The target is RimM, a 16S rRNA processing protein from Acidimicrobia-like bacteria of the class Acidimicrobiia, and the sequence used here may cover just one of its domains. The binding site lies mostly on β-strands, with a short helix and loops alongside, and mixes nonpolar side chains with charged ones.

Target sequence: MLDDGTYDAIVVDAEPGDGPGSIRLELAIASGPHKGEVIAITAADPAYASTDPLELLAVPATIVVAGGEPVVTLEP

The starting design was a helical minibinder of 74 residues: SKKQKEVLVRRLMKFLGLPGDSEEAKEVVSEAADVFEKSSAKRKAFFQEALEKPDFKNDEEFVKFALDFLKRVQ

Modelled complex:
């Protein structure tokens, strides 16, 4: 369970989500007291409709948790 | 493919601040990629353990960790 805040992370798994533009990610926290913890986030963006999820593996990301809700931004 | 999994391990080493240019590092990248092609669970566990350890000082420490992991999971 992550406290609210901003976390650096790296994608460790990715698979297609429920529809085009949706990818289910698993990310490992890369710094701080939660380093090594893995969380699951579904990311949605129209650009993902043409993305092979395997291309996202090991991509760095930023996770912002606000109100207990994590939101991920991939930083290619 | 195995090459995609080698890229994953090299990205992990780069993230950890490791050059990855020794022959031993290149060999362990290849061995890990073979395992990760066969098991996503072992791939995830490898990344989680590597990130949970104290900082590796050099490629040799990472290689030792990786070989110990690969021996454990056969």
């Amino acid at each position: 369970m992550l406290d609210d805040g901003t976390y650096d992370a790296i994608v460790v798994d990715a698979e297609p989500g429920d529809g085009p533009g949706s990818i289910r990610l698993e990310l490992a926290i890369a710094s701080g007291p939660h380093k090594g913890e893995v969380i699951a986030i579904t990311a949605a963006d129209p650009a993902y409709a043409s993305t092979d999820p395997l291309e996202l593996l090991a991509v760095p990301a930023t996770i912002v948790v606000a109100g207990g809700e994590p939101v991920v931004t991939l930083e290619p | 493919s195995k090459k995609q999994k080698e890229v994953l391990v090299r990205r992990l080493m780069k993230f950890l601040g490791l050059p990855g240019d020794s022959e031993e590092a290149k060999e362990v990248v290849s061995e890990a990629a073979d395992v990760f092609e066969k098991s996503s669970a072992k791939r995830k566990a490898f990344f989680q353990e590597a990130l949970e350890k104290p900082d590796f000082k050099n490629d040799e420490e990472f290689v030792k960790f990786a070989l110990d992991f690969l021996k454990r999971v056969q």

Binder helix 1 set L8 and R11 against the target's L57 and A58, and F15 against its I10 and A30. On binder helix 3, F47 rested on target V12, while R43 and K44 formed salt bridges with target D13. All structures and binding outcomes here are model predictions, and experiments might tell a different story.

## Design 1: L51→T

With L51→T, predicted binding was stronger than for the starting design. The leucine, on helix 3, had only grazed target I10, A28, K35 and G36. Threonine sat just as lightly in nearly the same spot, and binder L8 lost its packing on target A58. The contacts offer no clear explanation, though a shorter side chain may fit more easily here. This design became the current lead.

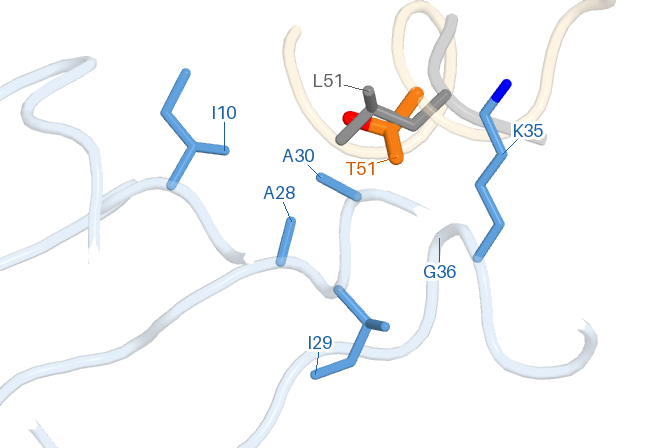
L51→T, with the old side chain in gray, the new one in orange, and target residues including A28, A30 and K35 in blue. In every panel, a dashed line is a polar contact in that particular model; the discussion ignores those that don't recur across predictions.

## Design 2: S40→R

S40→R was computed to be unfavorable, and the lead was unchanged. On helix 3, serine had barely reached target D13. Arginine formed salt bridges with target D13 and E15 and a hydrogen bond to the A14 backbone, but binder R43 lost its hydrogen bond to the backbone of target V12. The two arginines may have competed for the same acidic edge.

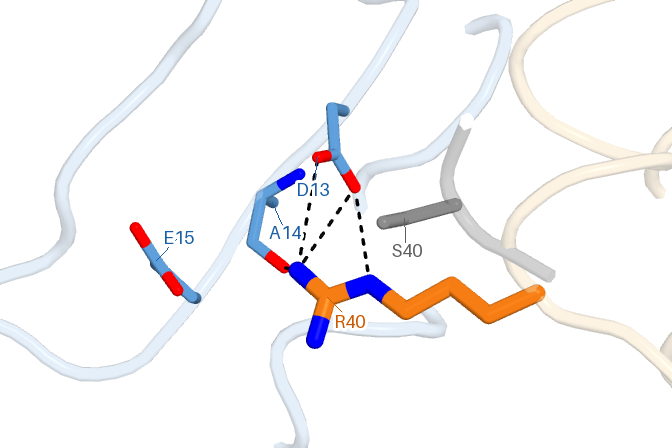
S40→R beside target D13, A14 and E15.

## Design 3: R43→W

The R43→W design was predicted to bind worse than the current lead. This helix 3 arginine had done three jobs, hydrogen bonding to the target's V12 backbone, pairing with D13 and packing against L57. With tryptophan, the binder could not be placed reliably. A rigid, uncharged ring probably could not substitute for a flexible chain with a positive tip.

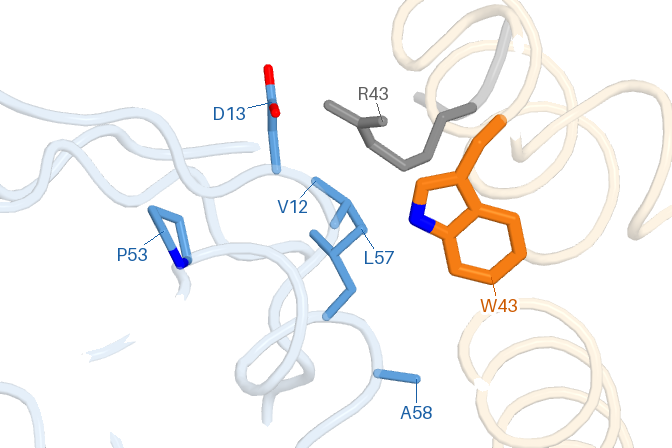
R43→W with target V12, D13 and L57.

## Design 4: L12→V/F36→Y/R43→H

Predicted binding was far weaker after L12→V/F36→Y/R43→H. In the lead, L12 on helix 1 brushed target A58, F36 on helix 2 leaned on target L57, and R43 paired with target D13. The variant had no dependable binding arrangement. Histidine is short and mostly neutral, so losing the salt bridge is a plausible cause, but the other two mutations may have contributed.

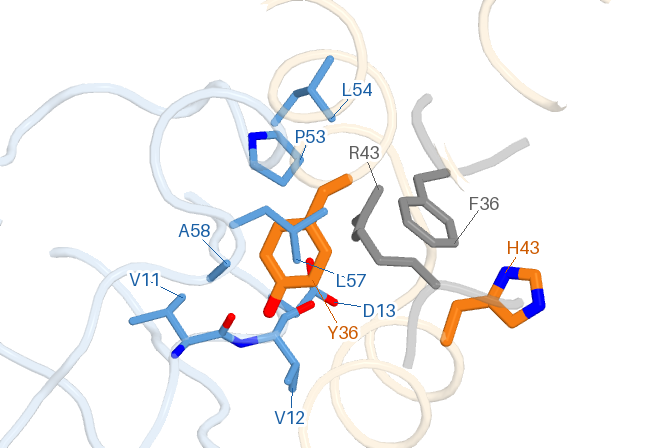
R43→H and F36→Y, overlaid on the lead's pose, near target V12, D13 and L57.

## Design 5: T51→W

T51→W was expected to give a much weaker binder. Threonine had sat lightly against target A28, I29, A30, K35 and G36, whereas the tryptophan variant found no convincing position on the target. The largest side chain probably needed more room than this spot offered.

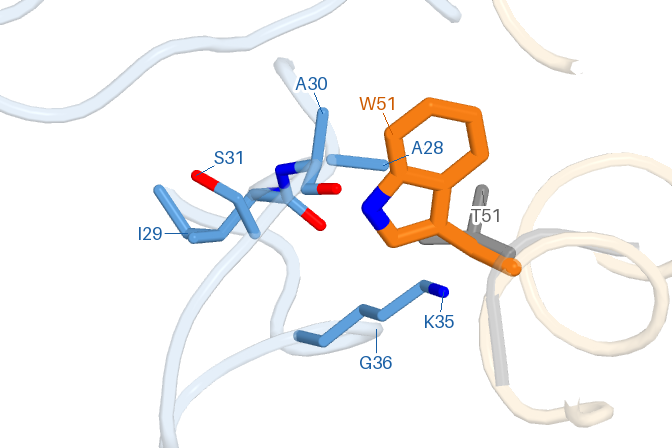
T51→W, overlaid on the lead's pose, beside target A28, A30, K35 and G36.

## Design 6: L8→G/L12→E/F47→E

The combination L8→G/L12→E/F47→E was computed to be highly unfavorable. Binder L8 had packed on target L57, L12 had skimmed target A58, and F47 had covered target V12, L57 and A58. No trustworthy complex emerged for the variant. Removing one side chain and bringing two negative charges to a nonpolar patch likely spoiled the fit, and glycine may also have loosened helix 1.

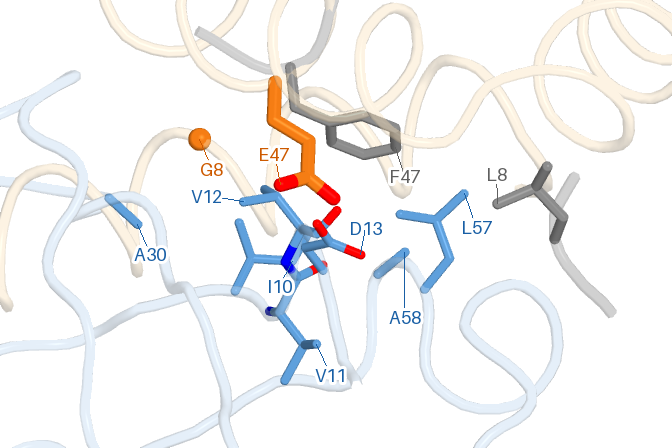
F47→E and L8→G, superimposed on the lead's pose, with target V12, L57 and A58.

## Design 7: T51→F/E52→L/D55→Q

T51→F/E52→L/D55→Q weakened predicted binding. Phenylalanine packed against target I10, A28, A30 and K35, where threonine had made only light contact. Binder L52 stayed on target G36, and loop residue 55 still only grazed target K35. Elsewhere, binder L8 regained target A58, while R43 lost its hydrogen bond to target V12. The ring may have nudged helix 3 out of place, although its effect was not isolated.

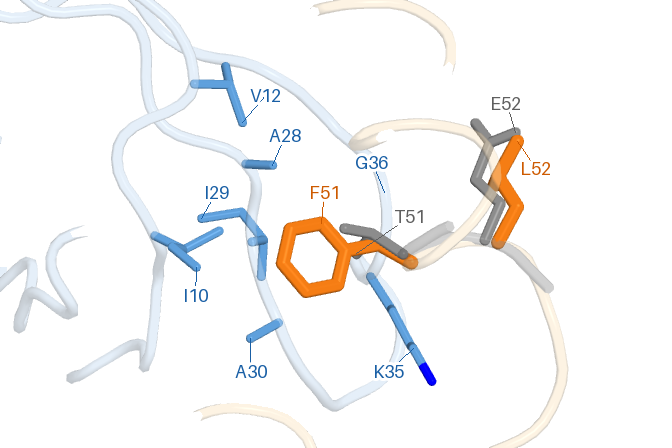
T51→F and E52→L near target I10, A28, A30, K35 and G36.

## Design 8: F36→M

With F36→M, the binder was predicted to bind worse. Phenylalanine had reached from helix 2 to target L57, but methionine made no lasting contact with the target. Both are nonpolar, which suggests that the ring's shape and rigidity mattered.

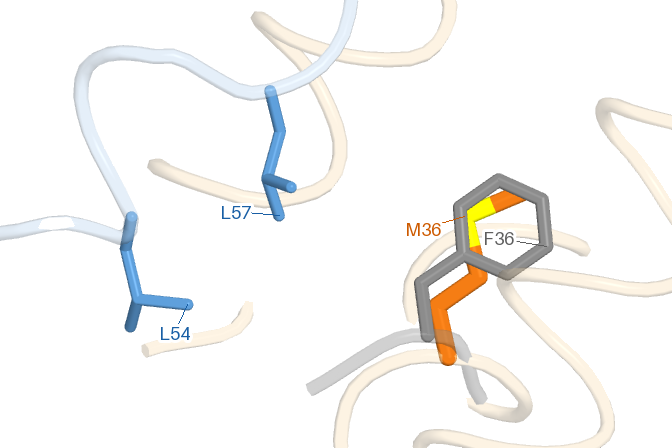
F36→M beside target L54 and L57.

## Design 9: F47→Y

F47→Y was computed to be unfavorable. Tyrosine kept the packing of helix 3 on target V12 and A58 but lost contact with L57. Its added hydroxyl makes the side chain longer and more polar, and either property could be awkward on this nonpolar surface.

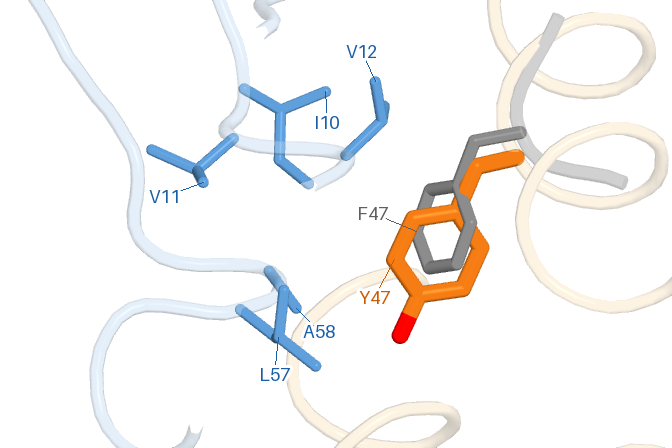
F47→Y with target V12, L57 and A58.

## Design 10: L8→M/T51→V/E52→K

The L8→M/T51→V/E52→K design was predicted to bind better and became the current lead. On helix 1, methionine reached target V12, L57 and A58, where leucine had packed only on L57. Valine, similar in shape to threonine but without the hydroxyl, settled onto target A28 and A30. Binder K52 kept the contact with target G36, and binder K5 gained one with target L57. Closer nonpolar packing may explain the gain, as may more positive charge facing an acidic target, but no single mutation can take the credit.

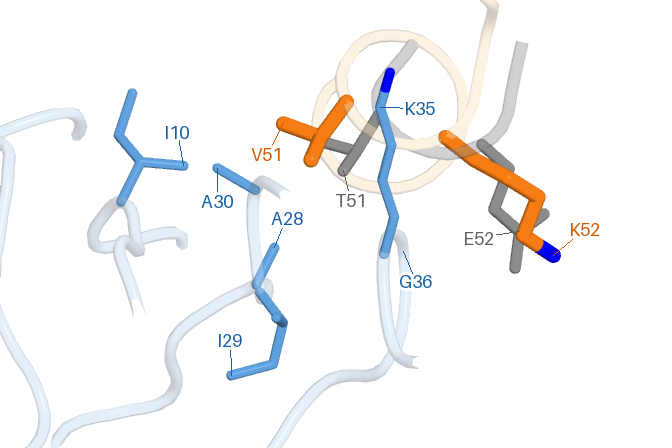
T51→V and E52→K beside target A28, A30 and G36.

## Design 11: F15→M/V51→D/P54→E

F15→M/V51→D/P54→E made predicted binding far weaker. On helix 1, F15 had covered target I10, A30 and P60. Binder V51 had rested on target A28 and A30, and loop residue P54 had just reached target K35. The variant's placement was too uncertain to read contacts from. Burying aspartate against two alanines would probably be costly, and losing the ring or the loop's proline could have added to the penalty.

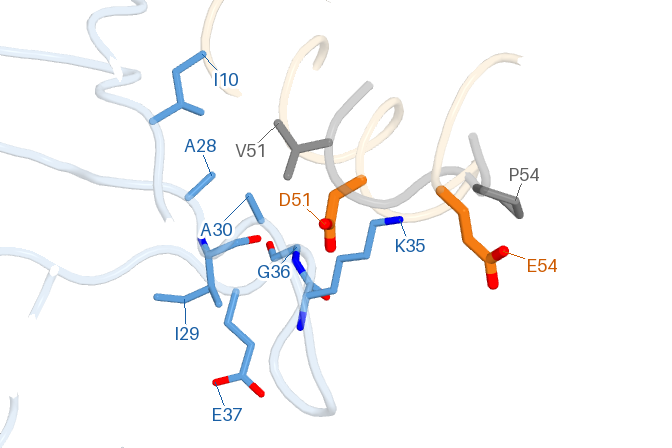
V51→D and P54→E, laid onto the lead's pose, near target A28, A30 and K35.

## Design 12: S40→R

On this lead, S40→R left predicted binding about the same and was not kept. Serine had no stable target contact, and arginine again formed salt bridges with target D13 and E15, while binder M8 slipped off target V12. Exposed salt bridges often add little, because water already solvates both partners well. Unlike in design 2, binder R43 had no hydrogen bond to target V12 to lose, which may explain why there was no penalty.

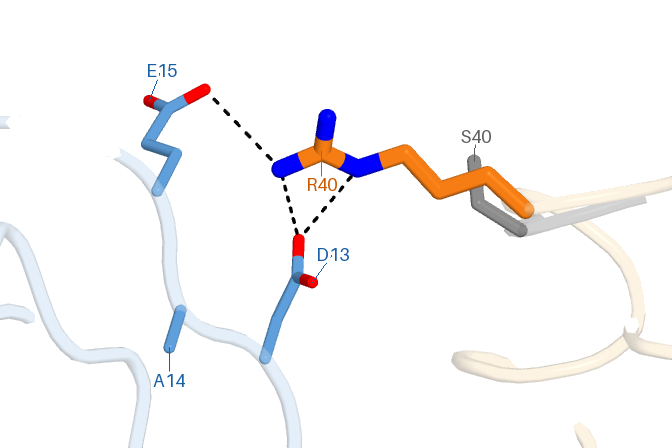
S40→R alongside target D13, A14 and E15.

## Design 13: P19→S/S22→E/K53→N

P19→S/S22→E/K53→N was computed to be roughly neutral, so the lead stayed. Binder loop positions 19 and 22 had no persistent contact with the target before or after. At loop position 53, a backbone hydrogen bond to target K35 disappeared, while binder K44 gained packing on target V12. That hydrogen bond was apparently either minor or compensated for.

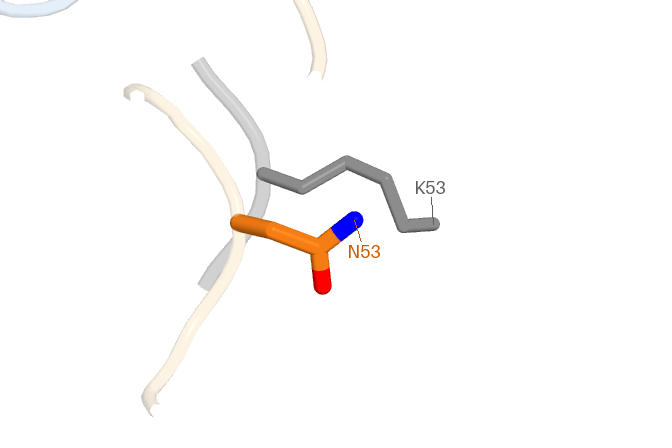
K53→N, with no target residue close enough to be drawn.

## Design 14: R11→N

The R11→N design was expected to be a weaker binder. From helix 1, arginine had hydrogen bonded to the backbone of both E55 and L57 on the target. Asparagine kept the L57 bond and the packing on target A58, but not the E55 bond. Binder Q4, K5 and M8 also lost contacts with target E55, L57 and V12, respectively, suggesting that arginine's reach helped seat this stretch of helix.

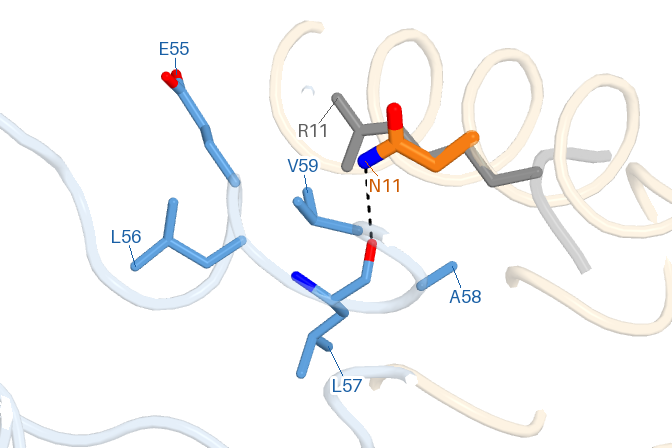
R11→N with target E55, L57 and A58.

## Design 15: R43→P

Predicted binding was weaker with R43→P. The salt bridge to target D13 and the packing on target L57 both vanished, and proline held no steady contact in their place. Binder K5 and M8 lost packing too. Proline cannot donate a backbone hydrogen bond, so it may also have distorted helix 3.

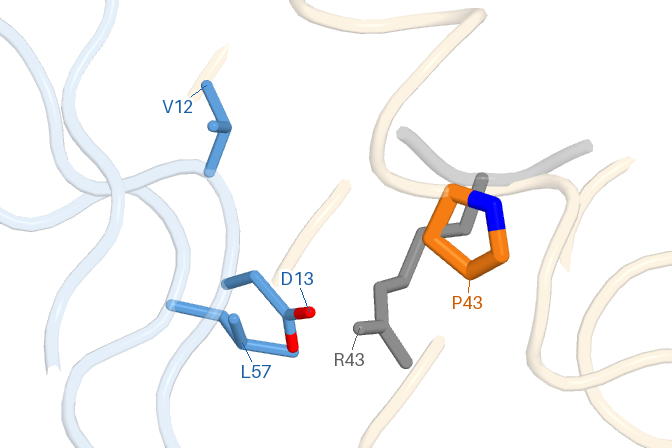
R43→P near target V12, D13 and L57.

## Design 16: F47→L

With F47→L, the design was predicted to bind far better, and it became the current lead. Phenylalanine had packed on target V12 and A58, whereas leucine kept only V12. Its helix 3 neighbors gained contacts, K44 with target V12 and V51 with target I10, while K5 and M8 on helix 1 lost some. The smaller side chain may have let helix 3 sit more comfortably on the strands, though the contacts alone do not explain so large a gain.

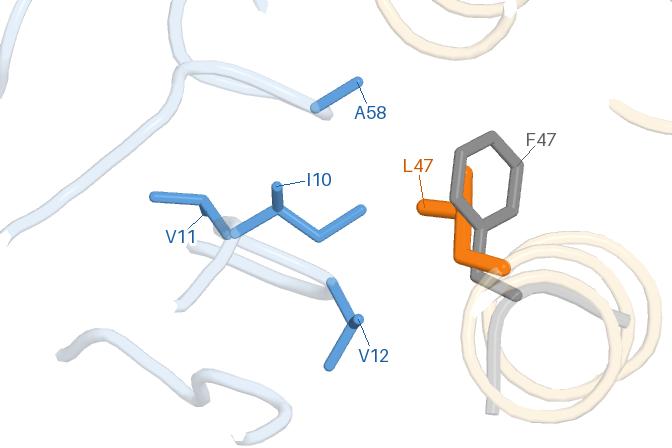
F47→L beside target I10, V11, V12 and A58.

## Design 17: K44→V/V51→T/K53→Q

K44→V/V51→T/K53→Q was computed to be unfavorable. Binder K44 had packed on target V12 and formed a salt bridge with E26, while valine simply rested against target D13. Binder T51 kept target A28 and A30 but lost I10, and Q53 preserved the backbone hydrogen bond to target K35. Losing the lysine at position 44 is a likely cause, but it was not tested alone.

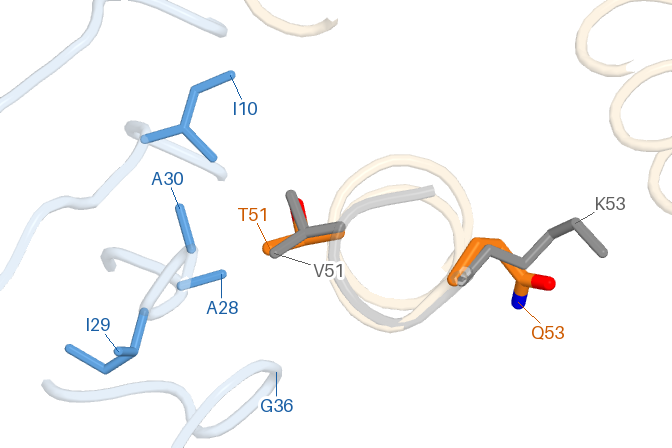
V51→T and K53→Q with target I10, A28 and A30.

## Design 18: K5→M/S40→R/V51→T

The K5→M/S40→R/V51→T design was predicted to bind about as well as the current lead and was not carried forward. On helix 1, methionine packed on target L54, which lysine had only brushed. Binder R40 added salt bridges to target D13 and E15, and T51 kept valine's contacts with target I10, A28 and A30. Binder Q4 shifted its packing from target E55 to L54, and binder D55 paired with target K35. The added contacts brought no net predicted gain.

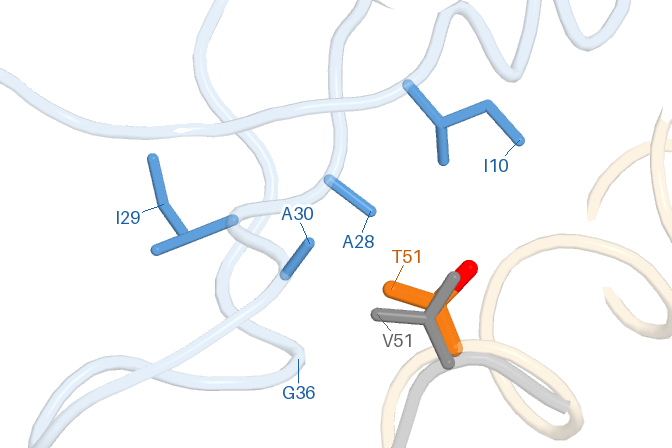
V51→T near target I10, A28 and A30.

## What the target wants from a binder

The best design overall was design 16, which was predicted to bind far better than the start and had a confidently modelled interface. Relative to the start, it carried L8→M/F47→L/L51→V/E52→K.

Final sequence: SKKQKEVMVRRLMKFLGLPGDSEEAKEVVSEAADVFEKSSAKRKAFLQEAVKKPDFKNDEEFVKFALDFLKRVQ

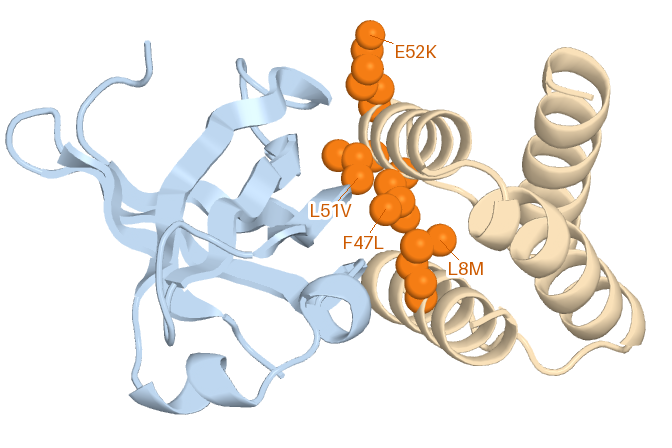
The final complex, with the target in pale blue, the binder in pale orange, and side chains that differ from the start as orange spheres.

The predictions favor modestly sized side chains where helix 3 crosses the target's strands. At binder position 47, over target V12, leucine did much better than phenylalanine, while tyrosine did worse. At position 51, facing target I10, A28 and A30, they favor valine or threonine. Tryptophan there was strongly disfavored, and designs containing phenylalanine or aspartate also fell behind, though with other mutations present.

Around this center, the predictions favor long, positive side chains: binder R11 for the backbone of target E55 and L57, R43 for target D13 and, less certainly, K44 for target E26. They also prefer phenylalanine to methionine at binder position 36. Binder M8 on target L57 and F15 on target I10, A30 and P60 supplied further nonpolar packing, while binder Q4 and Q48 added hydrogen bonds, although none of these four was tested alone.

The predictions argue against putting acidic residues on the nonpolar patch, shortening R11 or replacing R43. They give no reward for extra salt bridges from binder position 40, and they suggest that a comfortable fit at the center matters more than added contacts at the rim.